User: What chemical problem does this site pose? The target is a nuclear transport factor 2 family protein from Streptomyces, possibly one domain of it, and the binder is a nanobody, each numbered sequentially along its chain.
Target sequence: MATADRFRAAVDNRDLAALDDLFTDDIRFYSPVKFAPFEGKPLVLGLFGVLLRTFEDFRYIGEYTGAAQTSGDGASAPSAVLLFRARAGGRDIHGIDLLHFDDDGRIKEFTVMVRPQSAVQALGEAVRSGLVADGLLPASADR
Starting binder: EVQLVESGGGVVQPGGSLRLSCVASRITSNPDIIAWYRQTPGNQRDWLATITILGITFYADSVKGRFTVSRDNAKNTVYLQMNSLRPEDTALYYCRDQFDDYWGQGTLVTVSS

Predicted structure:
Amino acid sequence: MATADRFRAAVDNRDLAALDDLFTDDIRFYSPVKFAPFEGKPLVLGLFGVLLRTFEDFRYIGEYTGAAQTSGDGASAPSAVLLFRARAGGRDIHGIDLLHFDDDGRIKEFTVMVRPQSAVQALGEAVRSGLVADGLLPASADR
Amino acid sequence: EVQLVESGGGVVQPGGSLRLSCVASRITSNPDIIAWYRQTPGNQRDWLATITILGITFYADSVKGRFTVSRDNAKNTVYLQMNSLRPEDTALYYCRDQFDDYWGQGTLVTVSS
């Protein structure tokens, strides 16, 4: 799938400008730590900025393509699942990126699922710390 | 648990303005990231604008230049200033805490001549 290949290349190169071109304006980002999505391309690009520098030894290890219902409205859309391995926060991560594409081939939903439970926690902590470091959130007084 | 309450909706003529408020209550600290959405009949909520607790704002292309989001952290309130309103802006408007997934109940805006 051409968009999945471009997405993988953008991730490999940490190329946020390429991601900006691949995402819809109203993209929904479904993280492994909460059920409801983050919405809107500017915030989602900020999340990717954190994620791309948080993952260590990141590599894609496989791909499936097809069609699946979106999480938003349940409509069937072209999709890809990209399997990956990585480390973050001292934890091994085994995960998938589920991409749903719009009619123009842009990514309208991005769903990341990871195992095990300790990796989910480590990613959640790293994402919040990264958003603080980037000036999007203030440091918490309740550490 | 956090509660978000929208207010300020009403009937306005095309070209008019409205300011919506989103008040957060039952909180120990202000919500980190608040977003505004609108929904017409059906199930699709459209993302419009986002503001962080530090005052950083983001806008959907469809409303950029016409809508402004702001916040008053002392009052736990986020505002949506809507200018140059069009009939297509008629919708139920919601605020949402993007990190903790709390939604308000919505406030209705009707733009009609």

Reply: A binder has to cover greasy target loops, including Phe38, Leu137 and Pro138, while answering charges close by: Lys34, Glu39, Arg128 and Arg143. Oily side chains suit the first task, and well-placed charges the second. Every structure and every binding outcome discussed here is a computer prediction, not a laboratory measurement.

User: The first candidate is p.Ile53Phe + p.Phe58Met, both in CDR2. How would you classify it: affinity-enhancing, affinity-reducing or neutral?

Reply: In the starting binder, Ile53 packs against target Pro138 and Phe58 against target Pro42. Predicted affinity-enhancing, by a large margin, so both swaps carry forward. Phe53 keeps Pro138, while Met58 touches Pro42 and Leu43. Binder Gln44 gains a hydrogen bond to Arg28, though Asp32 loses its salt bridge with Arg128. The wider greasy contact at Met58 may help, but the pair isn't separated.

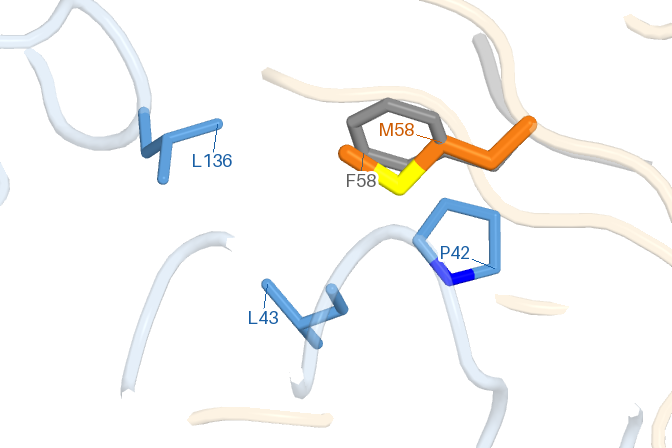
Binder swap p.Phe58Met near target Pro42, Leu43 and Leu136, with the old side chain gray, the new one orange and the target's residues blue. Here and below, any dashes link polar atoms that lie close in one sampled model; the text goes by what most predictions agree on, which may be fewer bonds.

User: Next, p.Pro31Glu in CDR1 + p.Phe99Leu in CDR3. Would that be considered an affinity-maturing change?

Reply: Pro31 only grazes target Arg143, and Phe99 packs on Phe38 and Leu137. No, predicted affinity stays about flat, and the incumbent stands. Glu31 forms a salt bridge with Arg128 and rests on Pro138, while Leu99 keeps Phe38 but gives up Leu137. Perhaps the new charge pairing offsets the lost greasy contact.

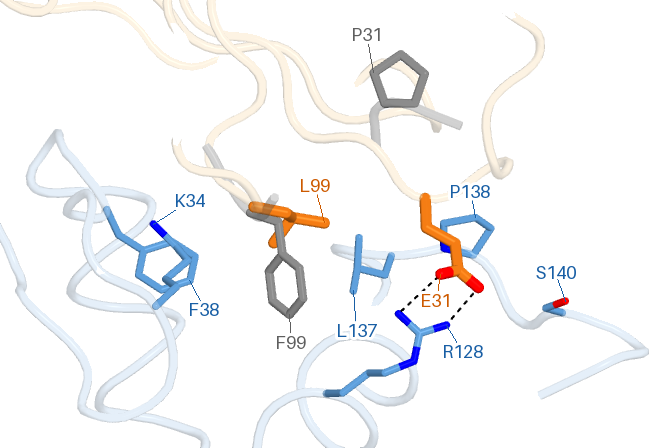
Binder swaps p.Pro31Glu and p.Phe99Leu near target Lys34, Phe38, Arg128, Leu137, Pro138 and Ser140.

User: Take p.Tyr59Ser in CDR2 + p.Arg96Leu in CDR3. Compared with the incumbent, is binding improved?

Reply: Tyr59 makes only slight contact with target Asp25. Arg96 does more: a salt bridge with Glu39 and a side-chain hydrogen bond to the backbone of Pro37, despite sitting near the like-charged Lys34. No, binding is predicted to decline sharply. The model settles on no reliable pose, so new contacts can't be read. Leucine has no charge to pair with Glu39, a likely part of the loss.

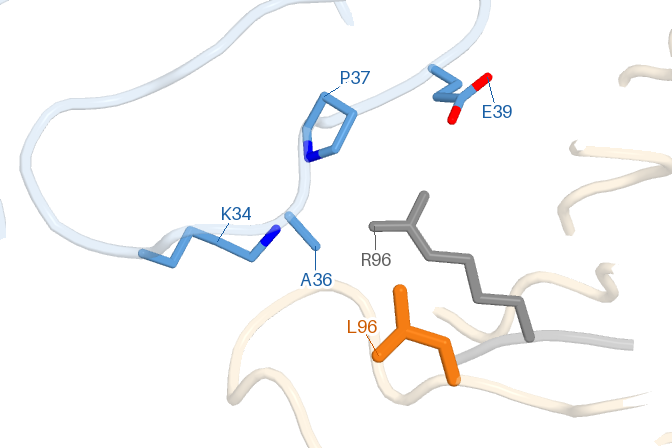
Binder swap p.Arg96Leu near target Lys34, Ala36, Pro37 and Glu39.

User: How would you classify p.Thr52Val in CDR2 + p.Arg96Ile?

Reply: Thr52 packs on target Leu136, and Arg96 holds Glu39 and the Pro37 backbone as before. Affinity-reducing, with a large predicted drop. Again the pose is too uncertain to assign contacts. Isoleucine, like leucine, can't replace arginine's positive charge, though Thr52 changes here too.

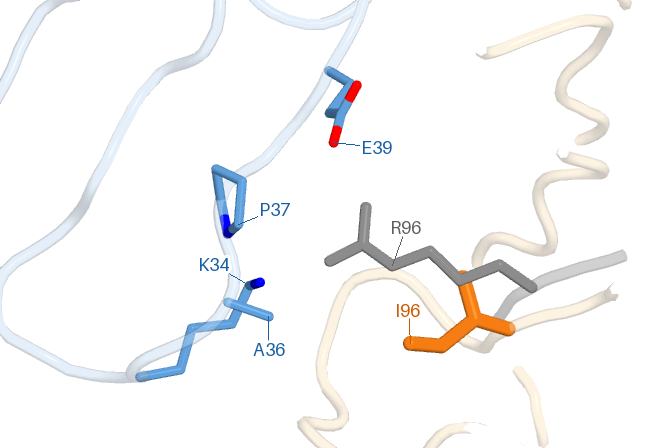
Binder swap p.Arg96Ile near target Lys34, Ala36, Pro37 and Glu39.

User: Would p.Phe53Tyr + p.Met58Phe count as affinity-maturing?

Reply: In the incumbent, Phe53 packs on target Pro138, and Met58 on Pro42 and Leu43. No, it is predicted to erode affinity badly. Tyr53 still packs on Pro138, but Phe58 reaches only Pro42. Gln44 loses its hydrogen bond to Arg28 and Trp47 its packing on Pro42, while Phe99 gains Leu131. The shrunken greasy contact around Pro42 and Leu43 probably contributes; Tyr53's own share is unclear.

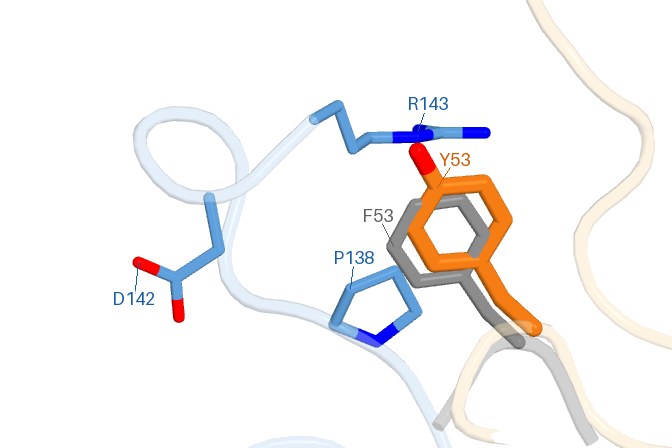
Binder swap p.Phe53Tyr near target Pro138, Asp142 and Arg143.

User: Against the incumbent, does p.Leu54Arg in CDR2 + p.Asp101Tyr in CDR3 improve binding?

Reply: Leu54 brushes target Gly135, and Asp101 packs on Ala36. No, the prediction is a steep decline, with no dependable placement of either new side chain. Asp101 paired with Lys34 in the starting model, so losing its negative charge may hurt, but Arg54 could be equally to blame.

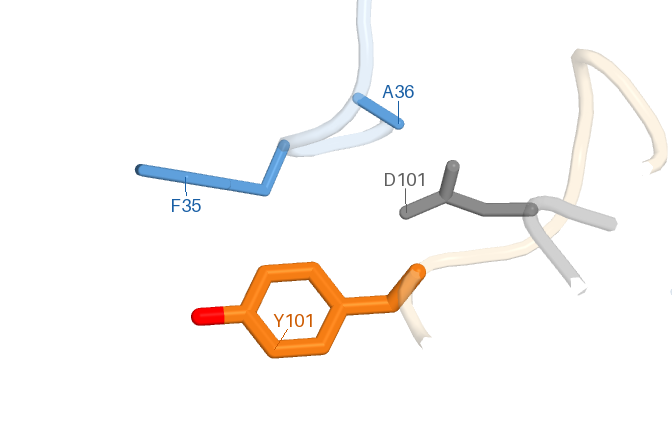
Binder swap p.Asp101Tyr near target Phe35 and Ala36.

User: Classify p.Tyr59Trp + p.Arg96Ser.

Reply: Tyr59 lightly touches target Asp25; Arg96 supplies the Glu39 salt bridge and the hydrogen bond to Pro37's backbone. Affinity-reducing, and predicted to be strongly so. The contacts can't be resolved. Serine is polar but uncharged, so the likely loss is again the pairing with Glu39.

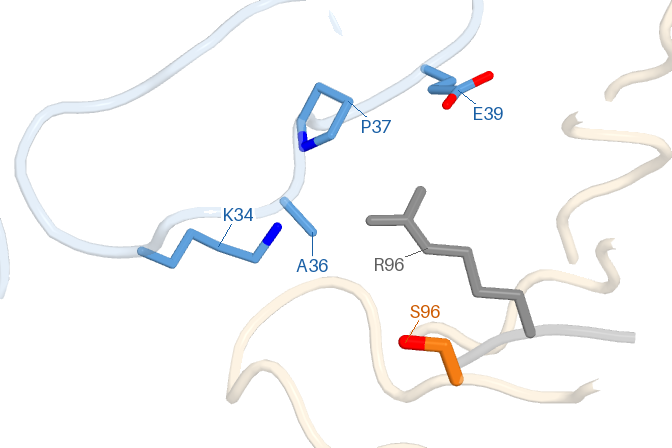
Binder swap p.Arg96Ser near target Lys34, Ala36, Pro37 and Glu39.

User: Would p.Thr52Leu + p.Leu54Thr mature affinity? It moves the greasy residue two places along CDR2.

Reply: Thr52 packs on target Leu136, while Leu54 has a faint contact with Gly135. No, predicted affinity falls heavily, and the modelled interface is not trustworthy enough to describe. Leucine at 52 is bulkier and less polar than threonine, which may not suit that spot, but the two swaps can't be told apart.

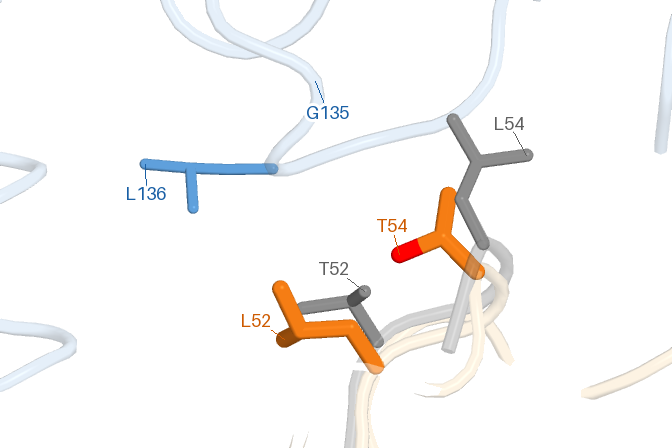
Binder swaps p.Thr52Leu and p.Leu54Thr near target Gly135 and Leu136.

User: Has binding improved over the incumbent with p.Asp32Asn in CDR1 + p.Gln98Glu in CDR3?

Reply: Asp32 now forms a salt bridge with target Arg143. Gln98 bonds through its backbone to Lys34 and through its side chain to the backbone of Glu39. No, a large decline is predicted, without a clear pose. Asparagine lacks the charge that pairs with Arg143, and Glu98 brings a negative charge near Glu39; either could matter.

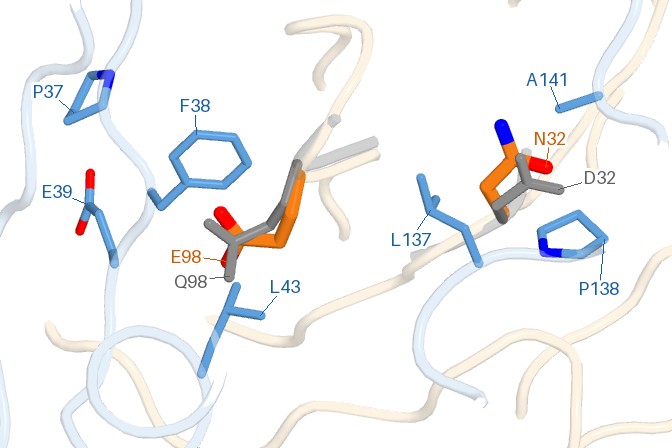
Binder swaps p.Asp32Asn and p.Gln98Glu near target Pro37, Phe38, Glu39, Leu43, Leu137, Pro138 and Ala141.

User: And p.Asp32Tyr + p.Tyr59Val: enhancing, reducing or neutral?

Reply: Asp32 pairs with target Arg143, and Tyr59 has its slight contact with Asp25. Affinity-reducing, with another large predicted loss and no readable new contacts. Tyrosine, like asparagine, cannot supply the negative charge facing Arg143, a plausible cause.

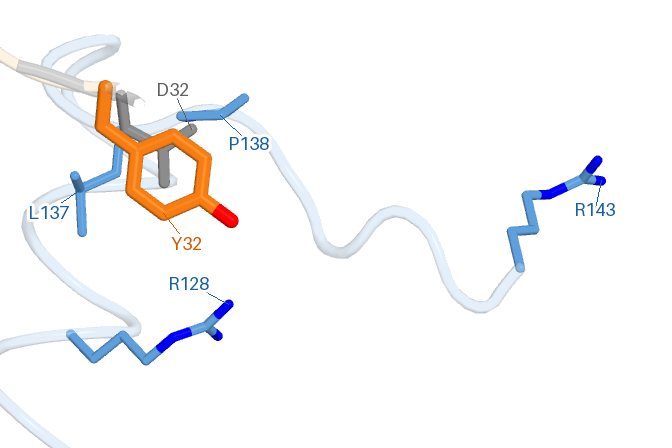
Binder swap p.Asp32Tyr near target Arg128, Leu137, Pro138 and Arg143.

User: Would p.Ser29Gln in CDR1 + p.Ile56Thr in CDR2 be an affinity-maturing change?

Reply: Ser29 skims target Arg143; Ile56 does the same with Gly135 and Leu136. No, it is predicted to erode affinity, plainly but less drastically than a collapse. Gln29 gains packing and a hydrogen bond at Arg143, yet Thr56 has no lasting target contact and Gln44 loses its bond to Arg28. The lost contacts may outweigh the gain.

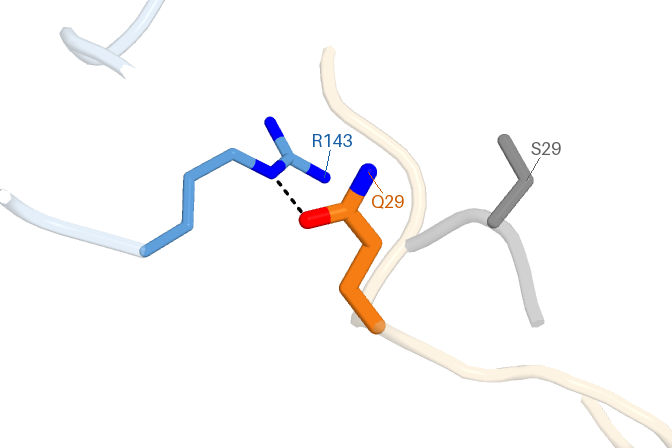
Binder swap p.Ser29Gln near target Arg143.

User: Compared with the incumbent, does p.Thr50Ser in CDR2 + p.Asp101Gly bind better?

Reply: Thr50 has marginal contact with target Glu39, and Asp101 packs on Ala36. No, binding is predicted to be far weaker, and the model offers no firm pose. Glycine removes both Asp101's side chain and its negative charge, a likely contributor, though Ser50 is not cleared.

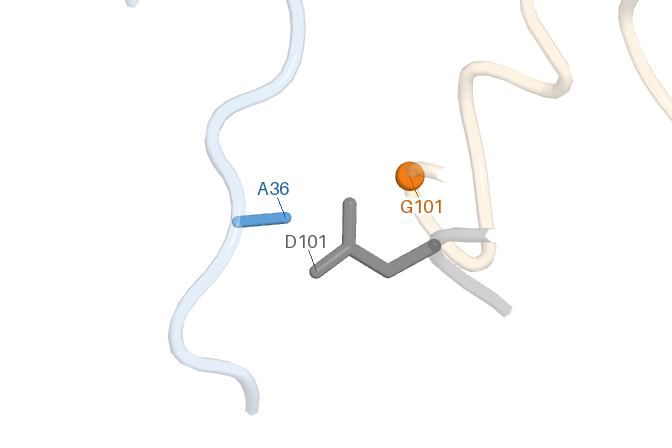
Binder swap p.Asp101Gly near target Ala36.

User: Classify p.Ser29Phe + p.Phe99Leu. The second swap has appeared before, with a different partner.

Reply: Ser29 slightly touches target Arg143, and Phe99 packs on Phe38 and Leu137. Affinity-enhancing: the predicted gain is clear, though not large, and both swaps join the incumbent. Phe29 makes no stable target contact, and Leu99 keeps only Phe38. These contacts don't explain the gain, and the pairing doesn't show which swap earns it.

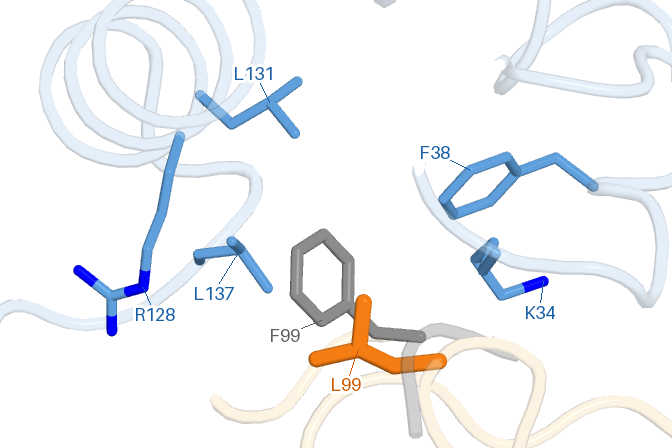
Binder swap p.Phe99Leu near target Lys34, Phe38, Arg128, Leu131 and Leu137.

User: From this new incumbent, would p.Pro31Glu + p.Thr52Leu mature affinity?

Reply: Pro31 has no steady target contact here, while Thr52 packs on target Leu136. No, predicted affinity drops a long way, again with no pose to rely on. Since Glu31 came at little cost beside Leu99 earlier, suspicion leans towards the bulkier, less polar Leu52, without proof.

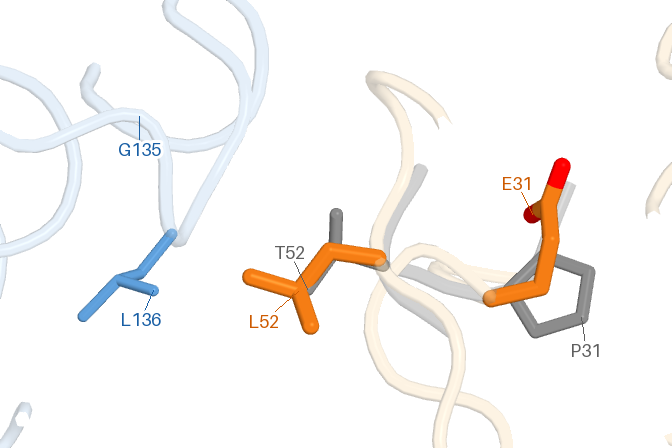
Binder swaps p.Pro31Glu and p.Thr52Leu near target Gly135 and Leu136.

User: Does p.Pro31Glu + p.Asp32Gln improve on the incumbent?

Reply: Pro31 remains without a steady partner; Asp32 packs on target Leu137 and Pro138 and forms a salt bridge with Arg143. No, a severe decline is predicted. Glu31 packs on Pro138 and hydrogen-bonds to Ser140, and Leu99 gains Leu137, but Gln32 holds nothing steadily. Losing Asp32's charge is the likelier cause.

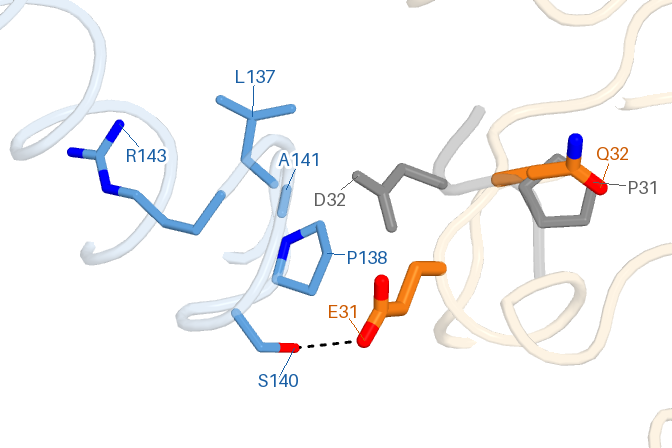
Binder swaps p.Pro31Glu and p.Asp32Gln near target Leu137, Pro138, Ser140, Ala141 and Arg143.

User: How would you classify p.Phe53His + p.Arg96Gly?

Reply: Phe53 packs on target Pro138 and Arg143, and Arg96 makes its salt bridge with Glu39 and its bond to Pro37's backbone. Affinity-reducing, with a large predicted loss and no settled pose. Glycine leaves nothing to pair with Glu39; histidine's part can't be isolated.

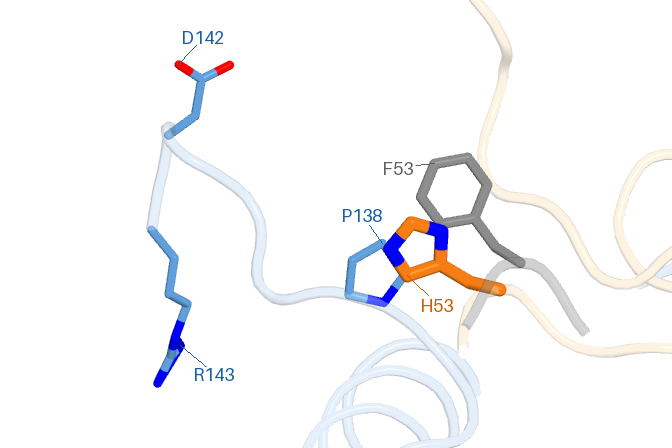
Binder swap p.Phe53His near target Pro138, Asp142 and Arg143.

User: Which design stands as the overall best?

Reply: The one carrying p.Ser29Phe, p.Ile53Phe, p.Phe58Met and p.Phe99Leu, predicted to bind far better than the start.
Final binder: EVQLVESGGGVVQPGGSLRLSCVASRITFNPDIIAWYRQTPGNQRDWLATITFLGITMYADSVKGRFTVSRDNAKNTVYLQMNSLRPEDTALYYCRDQLDDYWGQGTLVTVSS

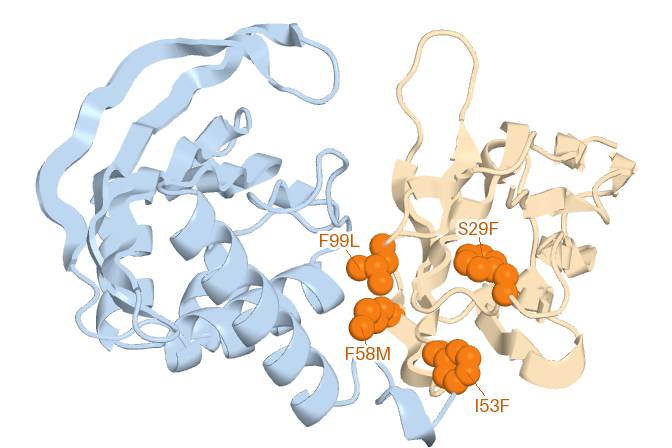
The whole final complex, target pale blue and binder pale orange, with the side chains that differ from the start as orange spheres.

User: So what does this target want from a binder?

Reply: The predictions favor keeping a positive charge at binder Arg96, facing target Glu39: leucine, isoleucine, serine and glycine all fare far worse, though always with a second swap. They favor a negative charge at Asp32, facing Arg143, since asparagine, tyrosine and glutamine all coincide with large losses. Asp101 also looks worth keeping, as does Gln98, on thinner evidence.

In CDR2, they favor Phe53 over Pro138 and Met58 over Pro42 and Leu43, a pair tested together. Thr52, against Leu136, is best left alone: valine and leucine both accompany heavy losses. Leu54 and Ile56 are safer kept greasy, though neither was tested alone. Leu99 is acceptable against Phe38, and Phe29 comes with a gain that its contacts don't explain. Tyr59 changes only alongside Arg96 or Asp32, so its own value stays open.

Avoid, above all, stripping the charges that answer Glu39 and Arg143, and don't assume that a new contact, such as Gln29 on Arg143, repays what is lost elsewhere.